Student: The target is the EIIB domain of the beta-glucoside-specific PTS component EIIBCA from Halalkalibacterium halodurans: MKYEQLAKDIIQHVGGKENVISVVHCITRLRFKLKDEGKANTDVLKNMDGIVTVMKSGGQYQVVIGNHVPDVYKDVVEIGGFQNQA

The starting binder is an antibody Fv: VH: EVQLVQSGAEVKKPGESLKISCKGSGYTFTRSYIGWVRQMPGKGLEWMGDIDIYYSAITYSEKFKVQVTISADKSISTAYLQWSSLKASDTAMYYCARAPGVKNGNAFYLLDYWGQGTLVTVSS VL: DIVMTQTPLSLSVTPGQPASISCRSSQSLLFDDGIYLLHWYLQKPGQSPQLLIYKASTRASGVPDRFSGSGSGTDFTLKISRVEAEDVGVYYCSQSFIFPLTFGQGTKVEIK

Here is the predicted structure of the unmutated complex.
């Protein structure tokens, strides 16, 4: 896994894998639907290496990664046991 | 000031191995990418791949994926491009270039500073 | 992969005259709210490439204001309002929107 530790830390700080309803990505962002956004550690995520910022919009908890988001997404899905997508 | 200093020119024979280096200074090396760009004689620029220094995450262009190995040594702020078996068609100028780490508000990849280049000549 | 196409491939320009280089991408480079991940580099004879323009229209530090970039979507232009002798070299457009990064073929600018 290219981003194993980053993916683990993201899953922890969005409130753990049990807090994740779904995750998808766009060109630069991971887009989470969370059961309870209050369980997410937004300030921790904003200050992590490899994370630009965090935004909440349209019922999504968005973690901005940058151009390498497809690689981070793959590891998040693998580690969290979410929808298996390449 | 940001500087990328590459190892010197190489003259090699087909089948030989080679490892060239790129040393970064004047910035936080571990909060950056180092990319490698090939320029064949009289030709344009080709991105070969990069390394995210902080995570040691390597991305290859599909064309170069099996031809070279990209690596880095964080302790000496140095990235490497390596061939296990050179071919005459590997004769080219090889540049390293920096992409800064992501910043709040802007999440984009940009090769902003370039090394001086390493000329690799592979001939019988 | 995104294909970057430059035209012309060669320019011969009288000093003091304008020059214009076109770059077309095979798909949109729109990253966010009017931001295009299209960049221009100049490689002077015997030198490394240097960043000239990034995000389509932002000049890099130390780049003279006679250089300007414009465009959107898939069509981008680099303009030099008055070409000087020091502007000779090969100009490349590049995209950083989707990996792998790709470059145009280059436009060689010469003084006539």
């Amino acid at each position: 896994m290219k981003y194993e530790q980053l993916a683990k830390d993201i899953i922890q700080h969005v409130g753990g894998k049990e807090n994740v309803i779904s995750v998808v990505h766009c060109i630069t962002r991971l887009r989470f639907k969370l059961k309870d956004e209050g369980k997410a550690n937004t300030d921790v995520l904003k200050n992590m290496d490899g994370i630009v910022t965090v935004m909440k919009s349209g019922g999504q908890y968005q973690v901005v990664i940058g151009n390498h988001v497809p690689d981070v997404y793959k590891d998040v899905v693998e580690i969290g046991g979410f929808q298996n997508q390449a | 000031e940001v500087q990328l200093v590459q190892s010197g020119a190489e003259v090699k024979k087909p089948g030989e191995s080679l490892k060239i280096s790129c040393k970064g200074s004047g910035y936080t090396f571990t909060r950056s990418y180092i990319g490698w760009v090939r320029q064949m004689p009289g030709k344009g620029l080709e991105w070969m791949g990069d390394i995210d220094i902080y995570y040691s995450a390597i991305t290859y262009s599909e064309k170069f994926k099996v031809q070279v190995t990209i690596s880095a040594d964080k302790s000496i702020s140095t990235a490497y491009l390596q061939w296990s078996s050179l071919k005459a068609s590997d004769t080219a100028m090889y540049y390293c270039a920096r992409a800064p780490g992501v910043k709040n508000g802007n999440a984009f990849y940009l090769l902003d500073y370039w090394g001086q280049g390493t000329l690799v000549t592979v001939s019988s | 992969d995104i294909v970057m196409t430059q035209t012309p491939l060669s320019l011969s320009v009288t000093p003091g005259q304008p020059a214009s280089i076109s770059c077309r991408s095979s798909q949109s480079l729109l990253f966010d709210d009017g931001i295009y991940l299209l960049h221009w580099y100049l490689q002077k004879p015997g030198q490394s490439p240097q960043l000239l323009i990034y995000k389509a229209s932002t000049r890099a530090s130390g780049v003279p204001d006679r250089f300007s970039g414009s465009g959107s979507g898939t069509d981008f232009t680099l303009k030099i309002s008055r070409v000087e002798a020091e502007d000779v070299g090969v100009y490349y457009c590049s995209q950083s929107f989707i990996f792998p990064l790709t470059f145009g073929q280059g436009t060689k600018v010469e003084i006539k």

Where do they meet?

Tutor: Every structure and binding outcome here is computed, not measured. H: and L: mark the antibody's heavy and light chains, each numbered sequentially, and target residues have no prefix. The heavy chain covers K2, Y3, L6 and the stretch from D49 to V52. The light chain meets I27, T28 and R29, and both reach the loop bearing N67 and H68.

Student: H:Y54 hydrogen-bonds to D49, H:Y109 touches N67, and L:F97 rests on I27. Is it true that H:Y54N+H:Y109S+L:F97M would leave binding unaffected?

Tutor: No, predicted binding drops. The mutant cannot be placed reliably, so lost aromatic packing is only a possible cause. The start remains the working design.

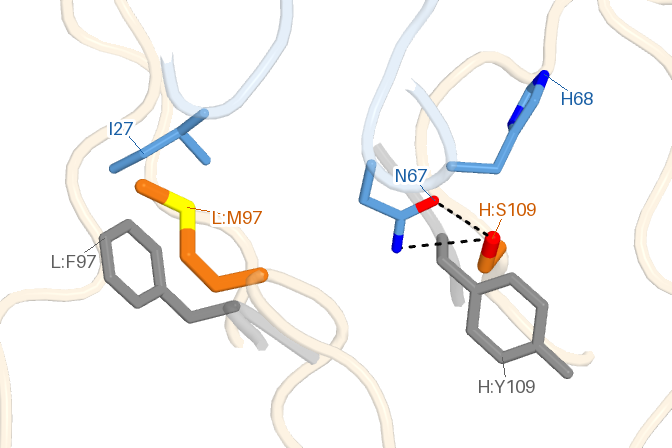
L:F97M and H:Y109S near I27, N67 and H68, with old side chains gray, new ones orange and target residues blue. These views use one predicted model apiece and draw its polar contacts as dashes; only those that persist from model to model count as bonds in the text.

Student: H:V102 lies against G50 and V52, while H:L110 and L:I98 lack steady target contacts. How does H:V102P+H:L110V+L:I98A fare?

Tutor: It fares better in the prediction and becomes the working design. Proline also reaches I51, and H:D50 gains a hydrogen bond to H68. The other mutations might help indirectly, so none earns sole credit.

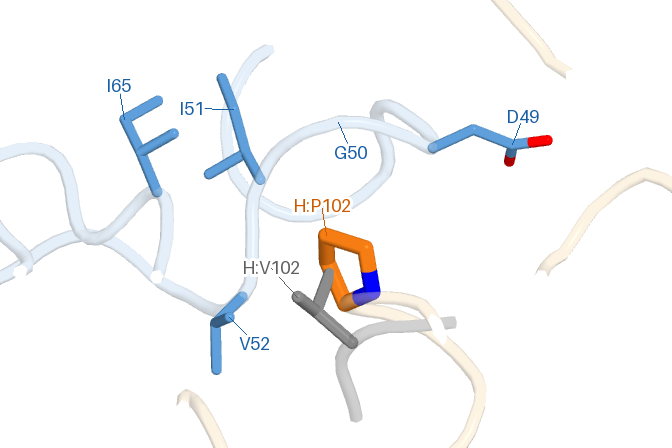
H:V102P beside G50, I51 and V52.

Student: H:Y33 touches H68, and L:F99 touches N67 and H68. Tell me plainly whether H:Y33F+L:F99L helps or harms.

Tutor: It harms predicted binding. Both new residues meet H68, but leucine misses N67, and L:F31 leaves I27. Those losses may outweigh the contacts gained elsewhere.

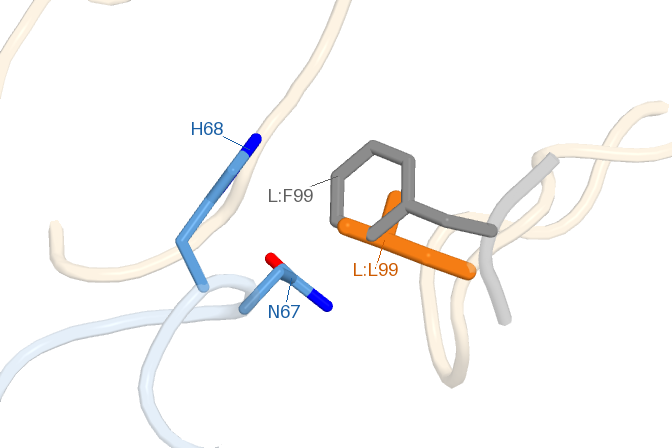
L:F99L beside N67 and H68.

Student: Take that pair again and also change L:F97, which sits against I27. Is H:Y33F+L:F97L+L:F99L bad news?

Tutor: No, the prediction is good news, and all three carry forward. L:L97 keeps I27, H:F33 keeps H68, and L:L99 reaches both N67 and H68. Only L:F97L separates this from the previous mutant, so it makes the difference in this background. Perhaps the smaller hydrophobic residue lets CDR-L3 settle better.

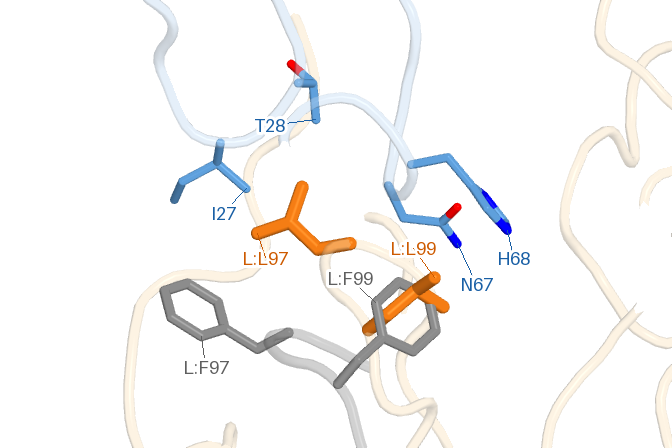
L:F97L and L:F99L with I27, T28, N67 and H68.

Student: H:P102 covers G50 through V52, L:Q27 grazes I27, and L:L97 rests on it. Good or bad for binding: H:P102M+L:Q27I+L:L97P?

Tutor: Bad, as modelled. H:M102 gains a backbone hydrogen bond with G50 but loses I51. L:I27 has no steady contact, and L:P97 only brushes I27 and N67. Weaker cover of the hydrophobic I27 may contribute.

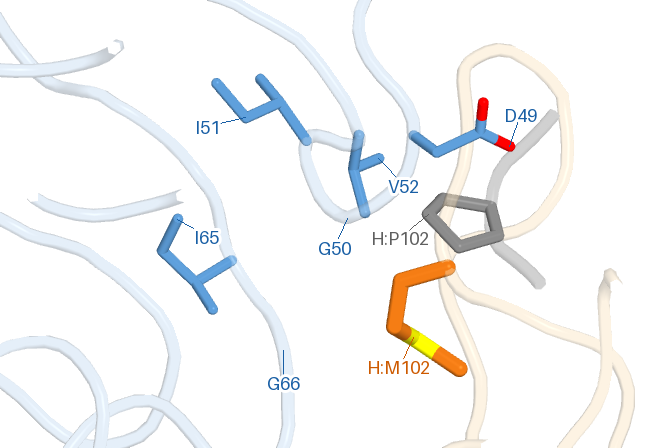
H:P102M near G50, I51 and V52.

Student: In the working design, H:N104 has no steady contact, while H:Y109 hydrogen-bonds to the I65 backbone and touches G66. How does H:N104Q+H:Y109D compare in affinity?

Tutor: Its predicted affinity falls short. Glutamine finds no steady partner, and aspartate hydrogen-bonds to N67, while H:T59 loses its bond to D71. A small charged group may be a poor substitute for the ring's broad surface.

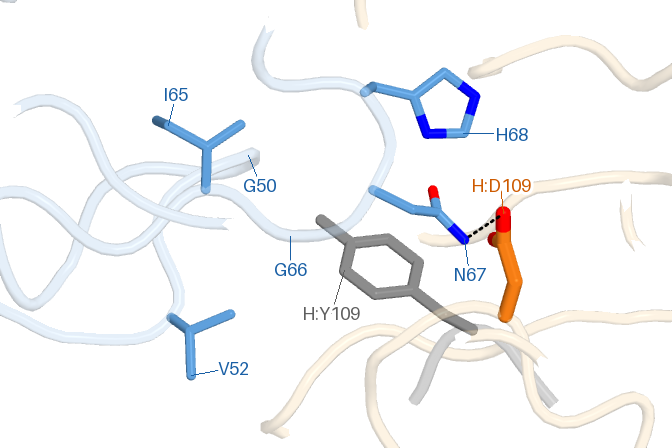
H:Y109D with I65, G66, N67 and H68.

Student: H:Y55 nestles against Y3, L6 and D49, L:L97 against I27, and L:L99 against N67 and H68. Would H:Y55E+L:L97I+L:L99S leave binding unaffected?

Tutor: No, predicted binding drops sharply, and no dependable pose emerges. Glutamate would put negative charge beside D49 and a hydrophobic patch, a plausible penalty, though the light-chain mutations could matter too.

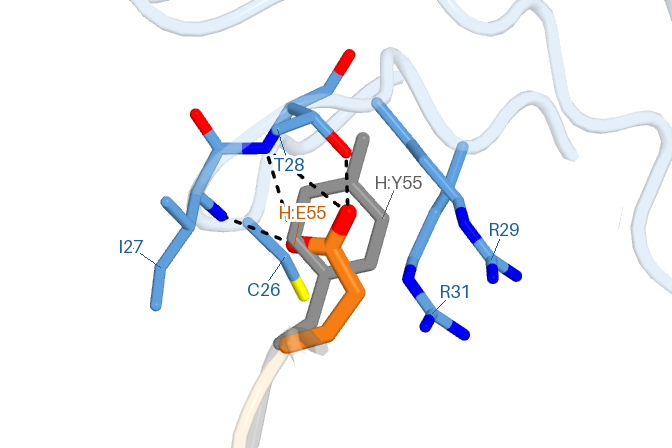
H:Y55E with the old binder laid onto the new pose, showing target residues C26, I27, T28, R29 and R31.

Student: H:P102 spans G50 through V52, and L:F31 contacts T28, V52 and V64. How does H:P102Y+L:F31H fare?

Tutor: Probably worse, by the prediction. Tyrosine turns to the stretch from I65 to H68, while histidine touches I27 and hydrogen-bonds to T28. Both leave V52, and the salt bridge from L:D32 to R29 disappears, which may cost more than the new bonds repay.

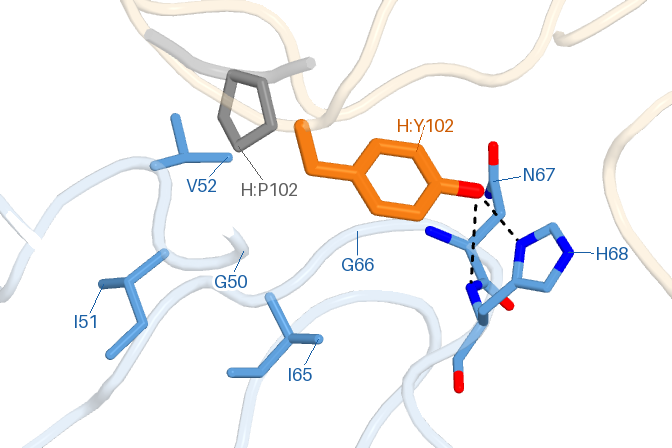
H:P102Y with G50 through V52 and I65 through H68.

Student: L:F31 still has those contacts, the L:S96 backbone bonds to N67, and L:A98 skims I27 and N67. Does L:F31H+L:S96R+L:A98H help or harm?

Tutor: It probably harms modelled binding. L:H31 retains only T28, L:R96 loses the N67 bond, and L:H98 makes no lasting contact. The pose shifts, possibly to accommodate the bulkier CDR-L3.

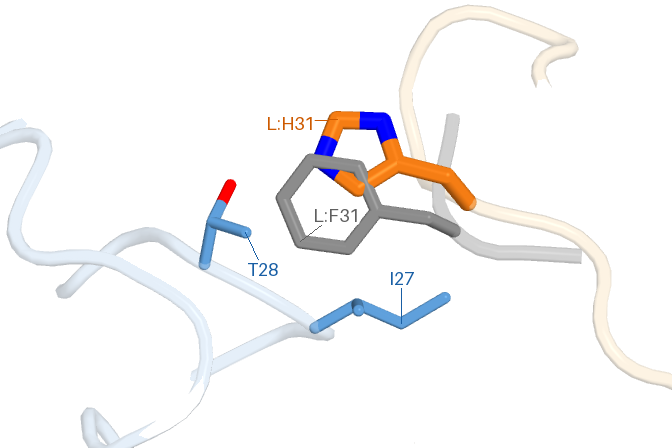
L:F31H near I27 and T28, with the old binder laid onto the new pose.

Student: H:R31 forms a salt bridge with D49, and H:P102 lies along G50 through V52. Is H:R31S+H:P102V bad news?

Tutor: No, it is good news for predicted binding, and this becomes the working design. Serine gives up the bridge, but H:K103 now touches D49. Valine keeps the packing and bonds backbone to backbone with G50, as H:G105 now does with V52. Unlike proline, valine has a backbone NH to donate, which may help CDR-H3 pair with this stretch, although neither mutation is tested alone.

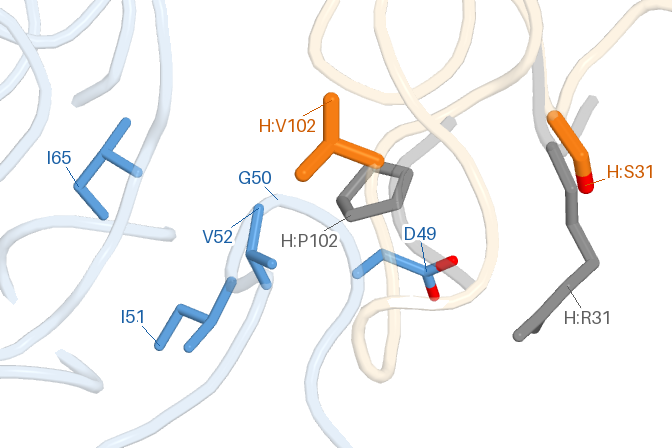
H:P102V and H:R31S with D49 through V52.

Student: H:N104 now shares a backbone hydrogen bond with I51. L:L97 meets I27, and L:L99 meets N67 and H68. Good or bad: H:N104G+L:L97F+L:L99Y?

Tutor: Very bad, in the prediction. Glycine loses the I51 bond. L:F97 keeps I27 and bonds to N67 through its backbone, but L:Y99 retains only H68. A floppier CDR-H3 and a bulkier CDR-L3 could both be responsible.

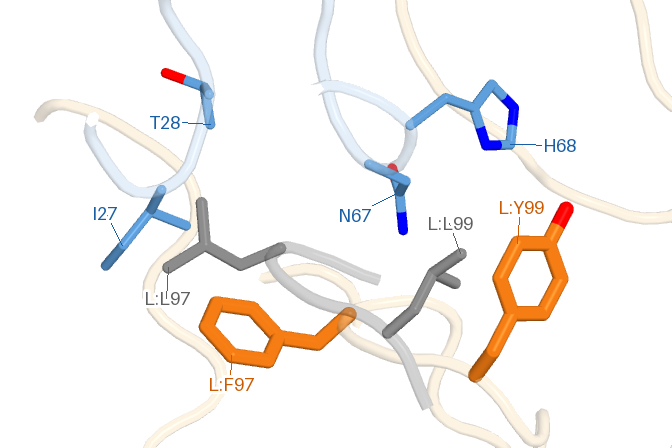
L:L97F and L:L99Y with I27, T28, N67 and H68.

Student: Starting from the same I51 bond and I27 contact, how does H:N104S+L:L97R compare with the working design?

Tutor: Its computed affinity falls far short. The placement is too uncertain to read contacts, but charged arginine seems ill suited to I27.

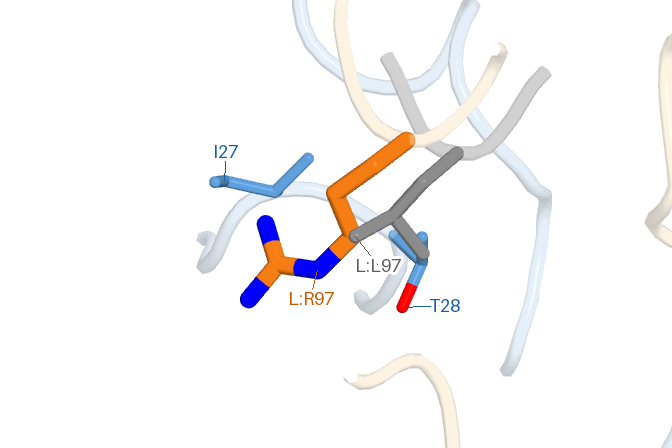
L:L97R with I27 and T28.

Student: H:F33 touches H68, H:Y109 now lies against N67 and H68, and L:A98 grazes I27 and N67. Would H:F33Y+H:Y109E+L:A98S leave binding unaffected?

Tutor: No, predicted binding drops steeply. H:Y33 and L:S98 keep similar contacts, while glutamate trades packing for a hydrogen bond to N67. Elsewhere, H:D52 loses Y3 and H:V102 loses its G50 bond. Removing the ring may unsettle the wider interface.

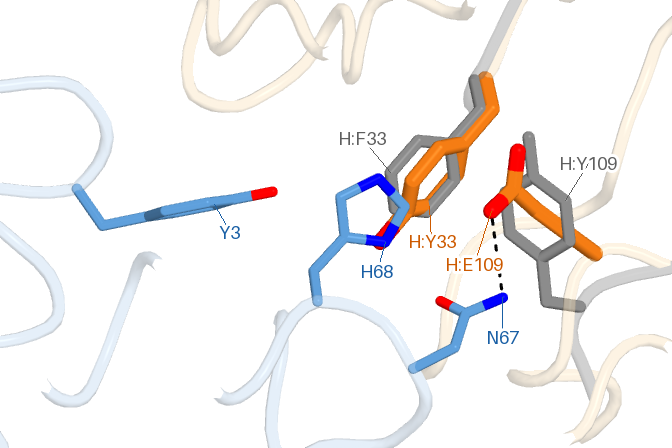
H:Y109E and H:F33Y with Y3, N67 and H68.

Student: H:D52 hydrogen-bonds to Y3, H:G105 pairs with the V52 backbone, and H:Y109 covers N67 and H68. How does H:D52A+H:G105L+H:Y109T fare?

Tutor: Far worse, as predicted, with no trustworthy pose. Alanine cannot make the side-chain bond, leucine may crowd the backbone pairing, and threonine lacks the ring, but these effects cannot be separated.

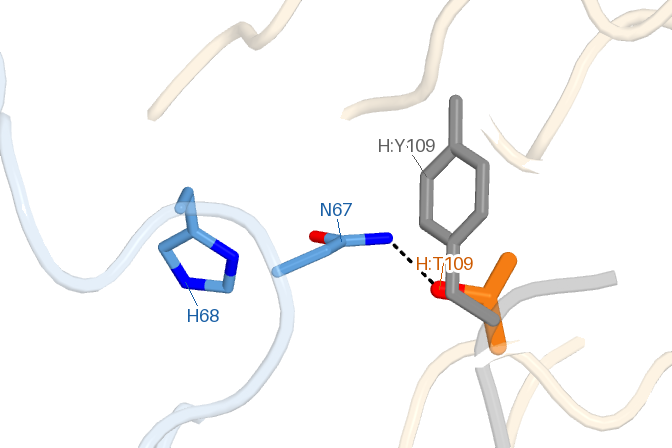
H:Y109T with N67 and H68.

Student: Which design comes out best overall?

Tutor: The one carrying H:R31S+H:Y33F+H:L110V+L:F97L+L:I98A+L:F99L, with H:V102 restored. It is predicted to bind far better than the start, with moderate confidence in the interface: VH: EVQLVQSGAEVKKPGESLKISCKGSGYTFTSSFIGWVRQMPGKGLEWMGDIDIYYSAITYSEKFKVQVTISADKSISTAYLQWSSLKASDTAMYYCARAPGVKNGNAFYVLDYWGQGTLVTVSS VL: DIVMTQTPLSLSVTPGQPASISCRSSQSLLFDDGIYLLHWYLQKPGQSPQLLIYKASTRASGVPDRFSGSGSGTDFTLKISRVEAEDVGVYYCSQSLALPLTFGQGTKVEIK

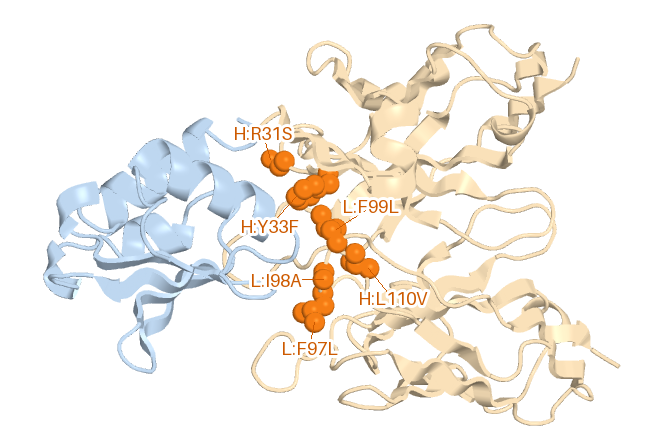
The final complex, with the target pale blue, the binder pale orange and side chains that differ from the start as orange spheres.

Student: What does this target want from a binder?

Tutor: The predictions favor a CDR-H3 that pairs its backbone with G50 through V52, using H:V102, H:N104 and H:G105. They favor leucine at L:97 against I27, together with leucine at L:99 against N67 and H68. Aromatic rings supply much of the remaining packing: H:Y54 on D49, H:Y55 on Y3 and L6, H:F33 and H:Y109 around H68, and L:F31 on T28, V52 and V64. Aspartates provide polar anchors, H:D50 to H68, H:D52 to Y3 and L:D32 to R29, while the salt bridge to D49 appears dispensable.

Because the mutations come in groups, the warnings are tentative. The predictions disfavor small or acidic replacements for H:Y109, charge at H:55 or L:97, histidine at L:31, and changes that disturb the CDR-H3 backbone pairing.